Target sequence: MEEDYQKLRGGWADGDREREHALHLLFLAWMHWADPSSVTGMTDDPEAAELWNAIFDHFGGEESADTEFLYVAAIMATVTPWGFGGEEKYWVAAAERMETRAVCLDPGGFAPGTFEGRGDYGEYFAHQSRRRAEALSNEKGGA

Starting binder sequence: SRDEMVFPWLFLRIYKNYEENNPELSEEEIRRKTVEDTREYHKENMGYSDEEAEEALEILKKVFF

Here is the predicted structure of the unmutated complex.
Amino acid sequence: MEEDYQKLRGGWADGDREREHALHLLFLAWMHWADPSSVTGMTDDPEAAELWNAIFDHFGGEESADTEFLYVAAIMATVTPWGFGGEEKYWVAAAERMETRAVCLDPGGFAPGTFEGRGDYGEYFAHQSRRRAEALSNEKGGA
Amino acid sequence: SRDEMVFPWLFLRIYKNYEENNPELSEEEIRRKTVEDTREYHKENMGYSDEEAEEALEILKKVFF
Repeated sequence: MEEDYQKLRGGWADGDREREHALHLLFLAWMHWADPSSVTGMTDDPEAAELWNAIFDHFGGEESADTEFLYVAAIMATVTPWGFGGEEKYWVAAAERMETRAVCLDPGGFAPGTFEGRGDYGEYFAHQSRRRAEALSNEKGGA
Repeated sequence: SRDEMVFPWLFLRIYKNYEENNPELSEEEIRRKTVEDTREYHKENMGYSDEEAEEALEILKKVFF
């Protein structure tokens, strides 16, 4: 994780805005407070939350039309709502809004294989997207 | 609730390790072992109370299961 994070962060600082790189960087920034460094092998980065928010804004934040972005951002905010700055309850509510918007934009969920072959980012969200698609099919969705 | 790490990456790694190395285990057994190992890590390595560990596990179960 550390090597990939440093490479992608360096690219972002140099103006790289490629969507795939930005999604992976968003995930790797989030890993700085989702799991301890003993698990991720990443060096502490006190600017990781600021970077996450910059990438979040680049995608358009909650108003984004990018369904995959909304879905992964909603999961990150659901798991660690305290970690993004501001009030925890704001991010709990924002996660629900982003999930609702993602379902509205794509009610069928993600096609099989959407997250395959996409590194640690894809491995993380492939498992979760399968479970959430099952829950939505059972009409357990909604805030 | 609290400013606590939930350990979603650790949880996924434990789950995948059981799945990949134990083809005889049922899905239910893999889930149970994953939850137990993660609870142990929360309590023993991070000093979480029983309540704190269960709150973190409820988030992980919701997201992964």

The target is a DUF4274 domain-containing protein, and the binder is a 65-residue minibinder. The site combines target Trp30 to Val39, a hydrophobic patch at Val79 and Trp82, and a helix bearing Tyr124, His127 and Arg131. The binder meets it mainly through its N-terminal loop and first and third helices. All structures and outcomes here are computed predictions, and experiments might show different effects.

Each round is compared with the parent sequence, the best design up to that point. Replacements are always in the binder.

## Round 1

Phe64 to Leu with Phe65 to Asp gives a predicted loss. Binder Phe64, ending the third helix, lies against target Tyr124, His127 and Gln128, while its neighbour only grazes target Arg131. The variant cannot be placed reliably, so the loss of aromatic packing is only a possible cause.

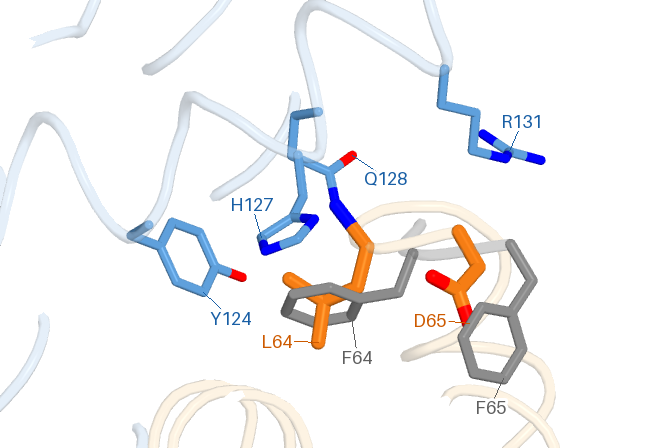
Phe64 to Leu and Phe65 to Asp (old side chains gray, new orange) with target Tyr124, His127, Gln128 and Arg131 (blue). These views use one predicted model apiece and draw its polar contacts as dashes; the text goes by what most predictions agree on, which may be fewer bonds.

## Round 2

Tyr41 to His scores level with the parent sequence and is not kept. This second-helix position gives up its hydrogen bond to target Ser38, which suggests that the bond contributes little.

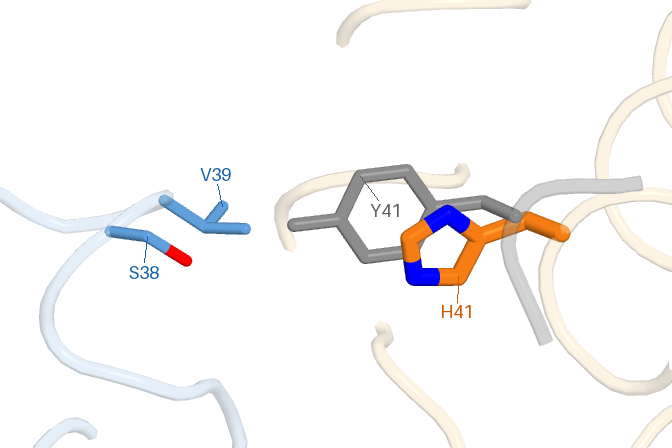
Tyr41 to His beside target Ser38 and Val39.

## Round 3

Leu10 to Ile with Phe65 to Tyr is far less likely to bind, by the model. Binder Leu10, in the first helix, touches target Val39 and bonds through its backbone to target Asp35. Branching close to the backbone might disturb this fit, but no dependable pose emerges and the replacements are not separated.

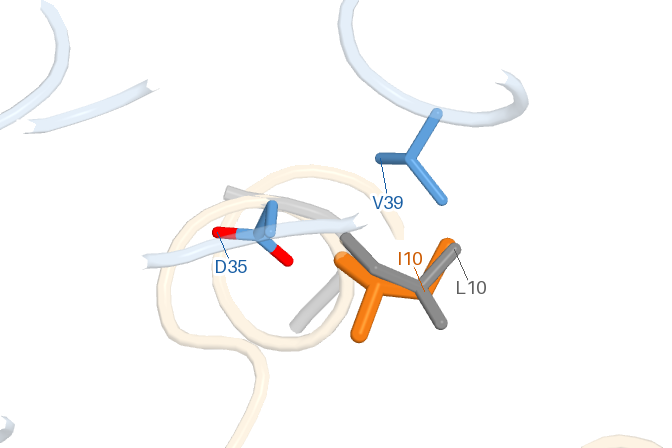
Leu10 to Ile beside target Asp35 and Val39.

## Round 4

Glu4 to Phe with Tyr41 to Asn gives a predicted gain, and both are carried forward. Loop position 4 keeps its backbone hydrogen bond to target Trp82, while position 41 releases target Ser38. Binder Val6 and Ile59 now also meet that tryptophan. Closer hydrophobic packing may explain the gain, though neither replacement can be credited alone.

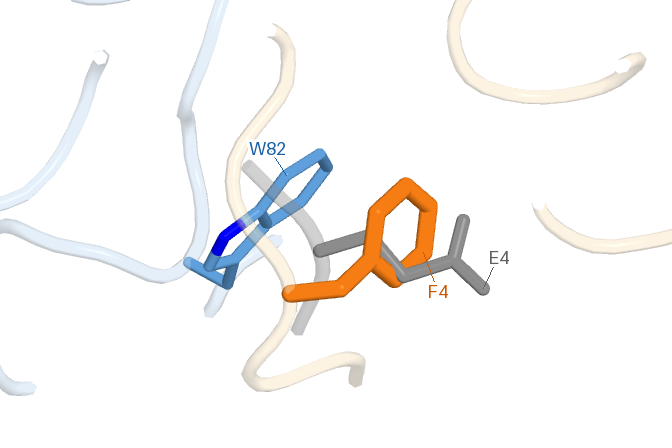
Glu4 to Phe beside target Trp82.

## Round 5

Lys16 to Leu with Phe65 to Leu leaves predicted affinity about unchanged, and neither is kept. In the first helix, position 16 still touches target Glu123 but loses the salt bridge, which binder Arg13 takes up, perhaps in compensation. Position 65 loses a backbone hydrogen bond to target Arg131.

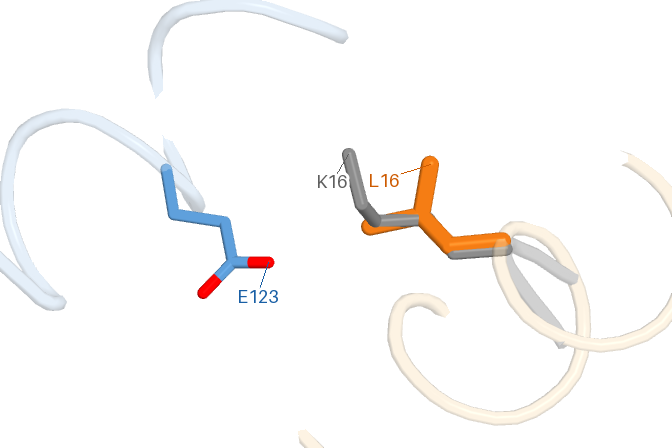
Lys16 to Leu beside target Glu123.

## Round 6

Asp3 to Ile is expected to enhance affinity and joins the parent sequence. Where the aspartate hardly reaches target Trp82, isoleucine rests against it, and binder Phe4 gains contact with target Trp33. A nonpolar side chain plausibly suits this aromatic surface better than a carboxylate does.

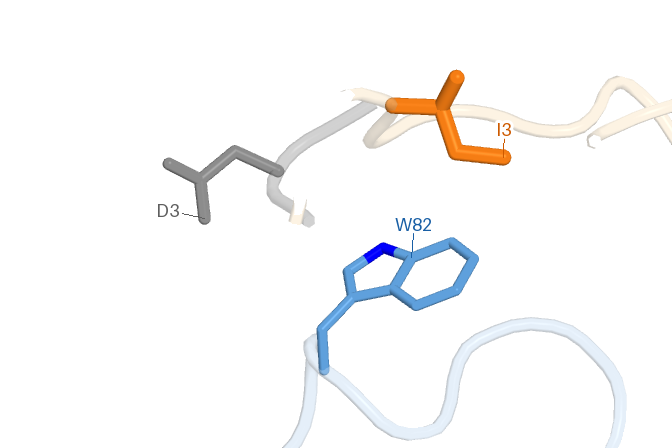
Asp3 to Ile beside target Trp82, with the old binder laid onto the new pose.

## Round 7

Trp9 to Ile with Leu10 to Arg scores below the parent sequence. Binder Trp9, in the first helix, spans target Met1, Phe27, Met31, Asp35, Asp120 and Tyr124. The smaller isoleucine misses target Met1, Phe27 and Asp120, and position 10 loses its backbone bond to target Asp35. Either change could account for the decline.

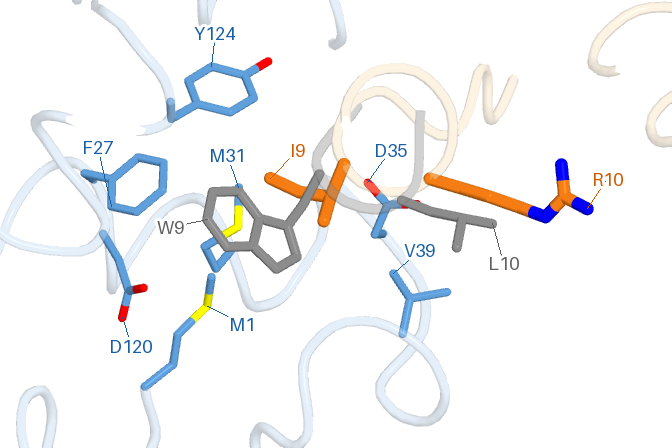
Trp9 to Ile and Leu10 to Arg among target Met1, Phe27, Met31, Asp35, Val39, Asp120 and Tyr124.

## Round 8

Phe4 to His with Val6 to Leu brings a large predicted loss. Position 4 stays on target Trp82 but leaves target Trp33. Position 6 loses both its backbone pairing with target Ala34 and its contact with target Trp82. Binder Ile3 and Met5 also shed contacts, suggesting that the whole loop sits less snugly.

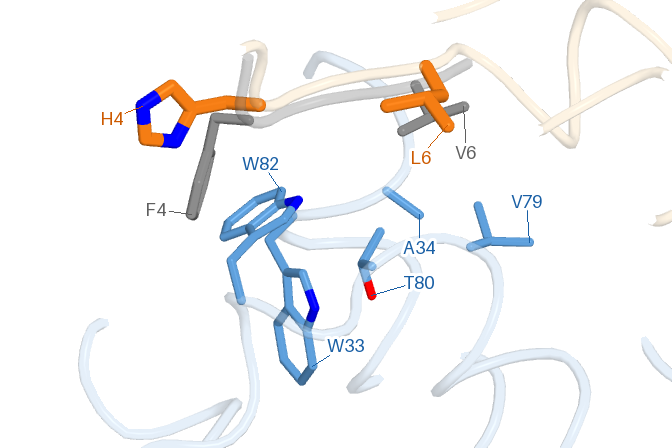
Phe4 to His and Val6 to Leu near target Trp33, Ala34, Val79 and Trp82.

## Round 9

Ile3 to Gln with Leu12 to Asn is about as likely to bind, by the model, and the parent sequence stands. Glutamine still lies against target Trp82, so position 3 may not need to be strictly hydrophobic. In the first helix, position 12 keeps target Tyr124 but leaves target Glu123 and His127.

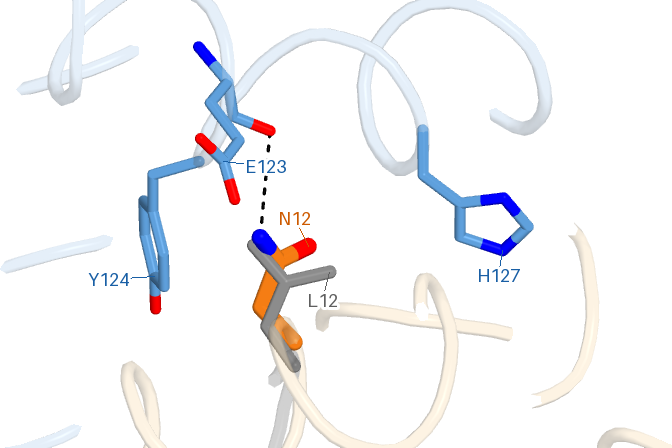
Leu12 to Asn beside target Glu123, Tyr124 and His127.

## Round 10

Arg2 to Asn with His42 to Gln scores above the parent sequence and replaces it. Neither the loop position nor the second-helix position holds a steady target contact, before or after. Binder Val6 newly touches target Thr80, but the contacts do not clearly explain the gain.

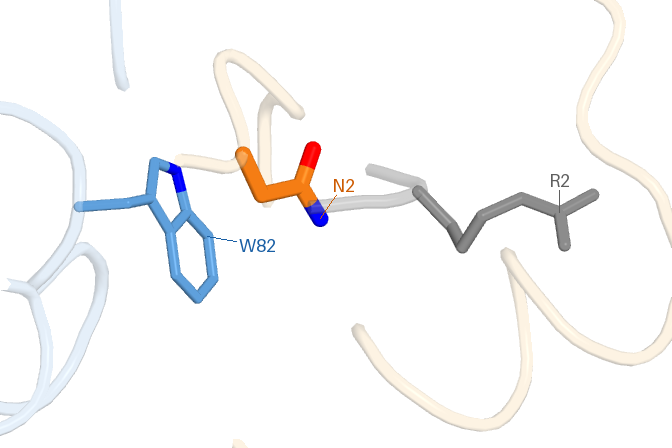
Arg2 to Asn and target Trp82, with the old binder laid onto the new pose.

## Round 11

Phe7 to His with Pro8 to Ile is expected to reduce affinity sharply. Binder Phe7 pairs its backbone with target Ala34, and binder Pro8 nestles among target Trp30, Ala34, Asp35, Val79 and Tyr124. Proline's compact ring may both fit there and help start the first helix, but the variant's placement is uncertain and either replacement could be responsible.

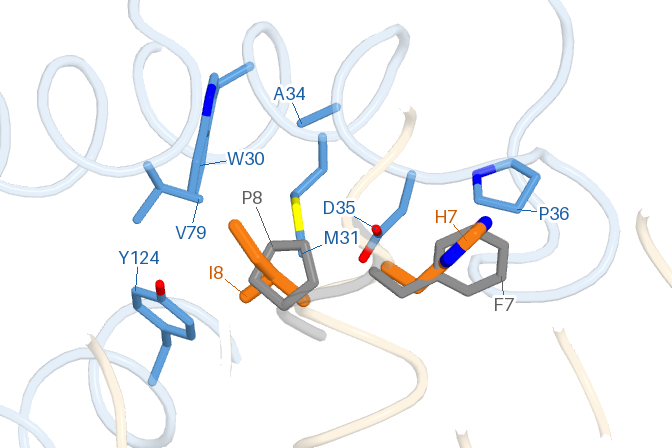
Phe7 to His and Pro8 to Ile among target Trp30, Ala34, Asp35, Pro36, Val79 and Tyr124.

## Round 12

Leu12 to Asn with Val63 to Asp scores far below the parent sequence, with no trustworthy pose. Binder Val63, in the third helix, touches target Val79, where burying a charge would probably be costly. Binder Asn12 is tolerated in round 9, although here the replacements may act together.

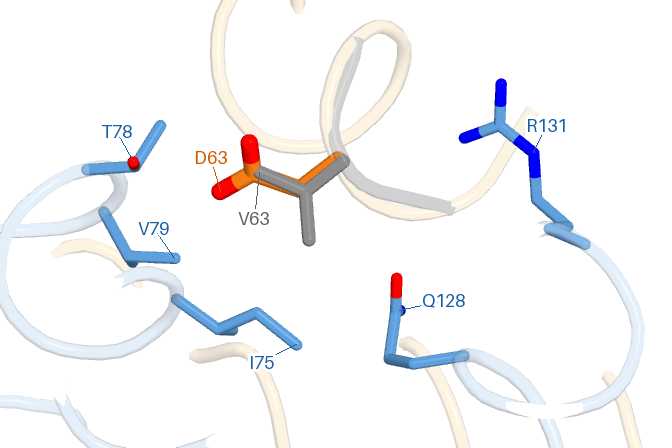
Val63 to Asp near target Ile75, Thr78 and Val79, with the variant laid onto the earlier pose.

## Round 13

Ile59 to Val with Val63 to Phe is less likely to bind, by the model. In the third helix, the shortened position 59 keeps target Val79 but loses target Trp82, while the phenylalanine extends to target Ile75 and Thr78. Binder Val6 loses target Val79 and Thr80, so the reshaped helix face may displace the loop.

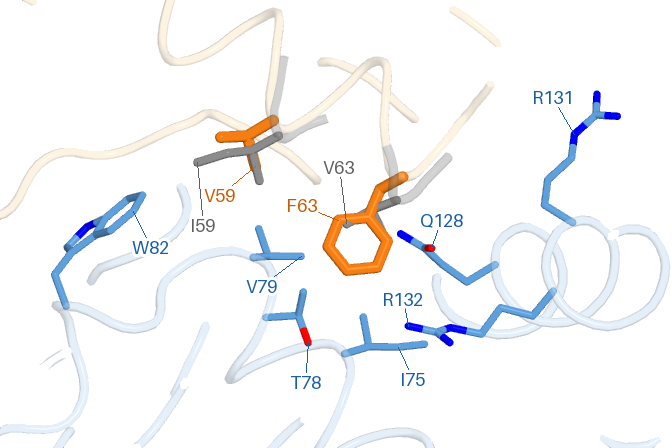
Ile59 to Val and Val63 to Phe near target Ile75, Thr78, Val79 and Trp82.

## Round 14

Pro8 to Trp with Leu12 to Asn produces a large predicted loss, and the complex cannot be modelled with confidence. Tryptophan may be too bulky for the proline's niche between target Trp30, Val79 and Tyr124. This agrees with round 11, though neither round changes the proline alone.

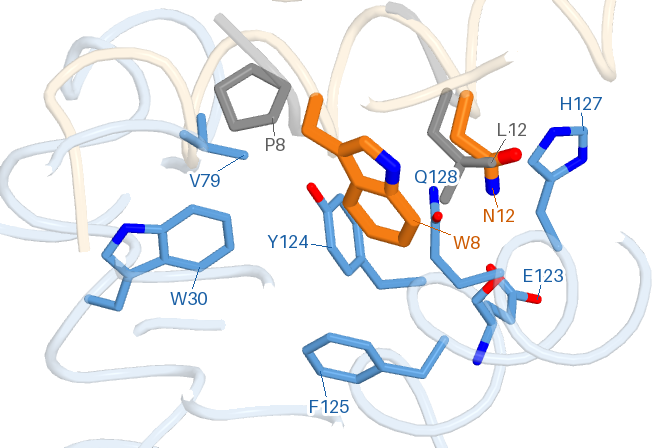
Pro8 to Trp and Leu12 to Asn near target Trp30, Val79, Tyr124 and His127, with the variant laid onto the earlier pose.

## Round 15

Asn2 to Arg with Phe4 to Tyr makes no clear difference to predicted binding and is not retained. Position 2 still lacks a stable target contact. Tyrosine preserves the packing and backbone bond at target Trp82 and adds target Trp33 and Gly83, so either ring seems acceptable.

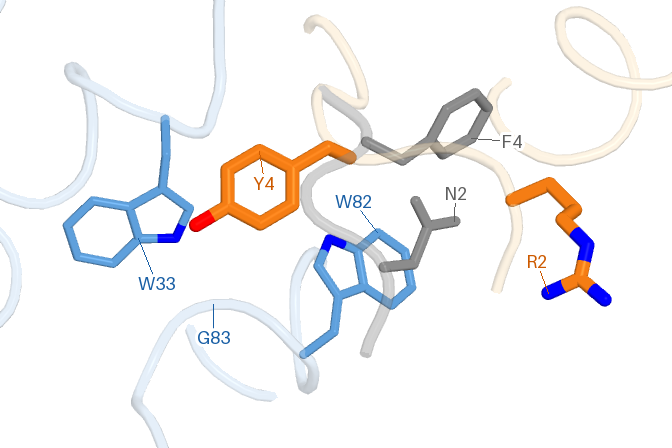
Asn2 to Arg and Phe4 to Tyr with target Trp33, Trp82 and Gly83.

## Round 16

Tyr15 to Thr scores about the same, leaving the parent sequence in place. The first-helix tyrosine lies against target His127, which threonine only brushes. That packing appears dispensable.

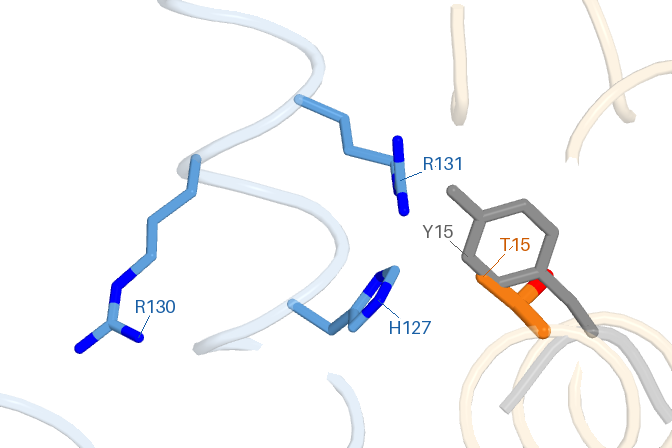
Tyr15 to Thr near target His127, Arg130 and Arg131.

## Round 17

Phe7 to Lys is expected to reduce affinity greatly. Lysine retains the backbone bond to target Ala34 and the contact with target Pro36, so its own contacts do not explain the drop. Binder Met5, Val6 and Asn45 lose contacts with target Ala34, Thr80 and Ser38, respectively, hinting that a flexible, charged side chain unsettles its surroundings.

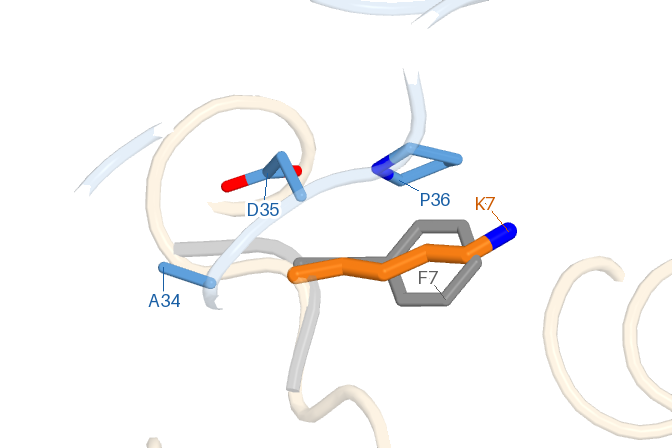
Phe7 to Lys beside target Ala34, Asp35 and Pro36.

## Round 18

Val6 to Leu with Phe64 to Asp is much less likely to bind, by the model. Position 6 keeps its backbone pairing but loses target Thr80 and Trp82. Position 64 trades packing against target Tyr124 and His127 for a hydrogen bond to target Gln128. Lost packing at either position could be the cause.

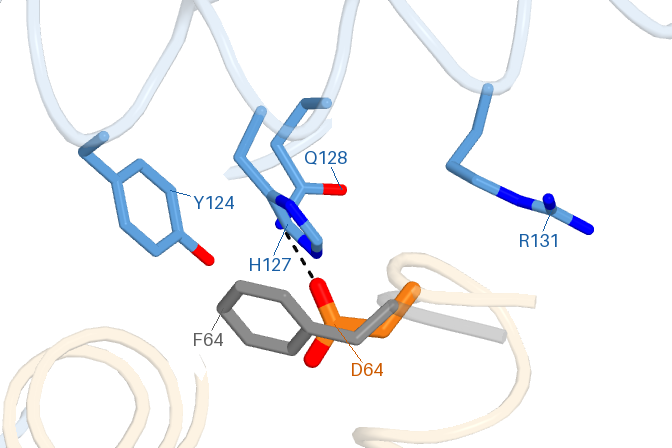
Phe64 to Asp beside target Tyr124, His127, Gln128 and Arg131.

## The final design

The best design is that of round 10, which scores far above the start. It carries Arg2 to Asn, Asp3 to Ile, Glu4 to Phe, Tyr41 to Asn and His42 to Gln.

Final binder sequence: SNIFMVFPWLFLRIYKNYEENNPELSEEEIRRKTVEDTRENQKENMGYSDEEAEEALEILKKVFF

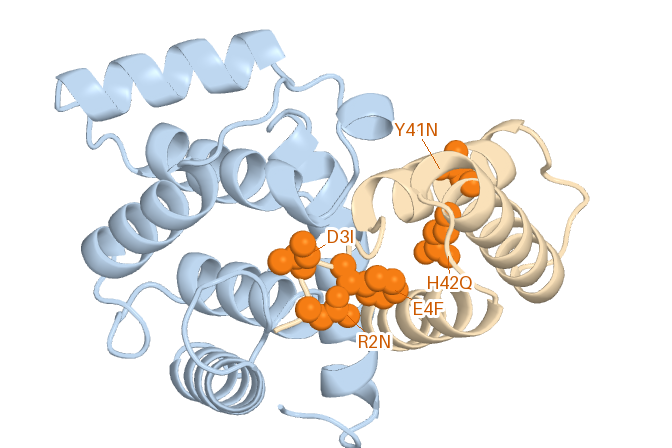
The final complex, with the target pale blue, the binder pale orange and side chains that differ from the start as orange spheres.

The predictions favor a largely hydrophobic binder loop and helix start whose backbone bonds to target Trp82, Ala34 and Asp35. Near target Trp82, they prefer uncharged residues to acids, with Ile or Gln at binder position 3 and Phe or Tyr at position 4.

Binder Val6, Phe7, Pro8, Trp9 and Leu10 appear to carry the interface, with compact side chains at 6 and 8, aromatic rings at 7 and 9, and an aliphatic chain at 10. Binder Ile59 and Val63 add aliphatic packing against target Val79, and binder Phe64 covers target Tyr124 and His127. Of these, only Phe7 is tested alone. Binder positions 12, 15, 16 and 41 seem more permissive.

The predictions argue against charge at binder positions 7, 10, 63 and 64, extra bulk at 6, 8 and 63, and smaller side chains at 9 and 64.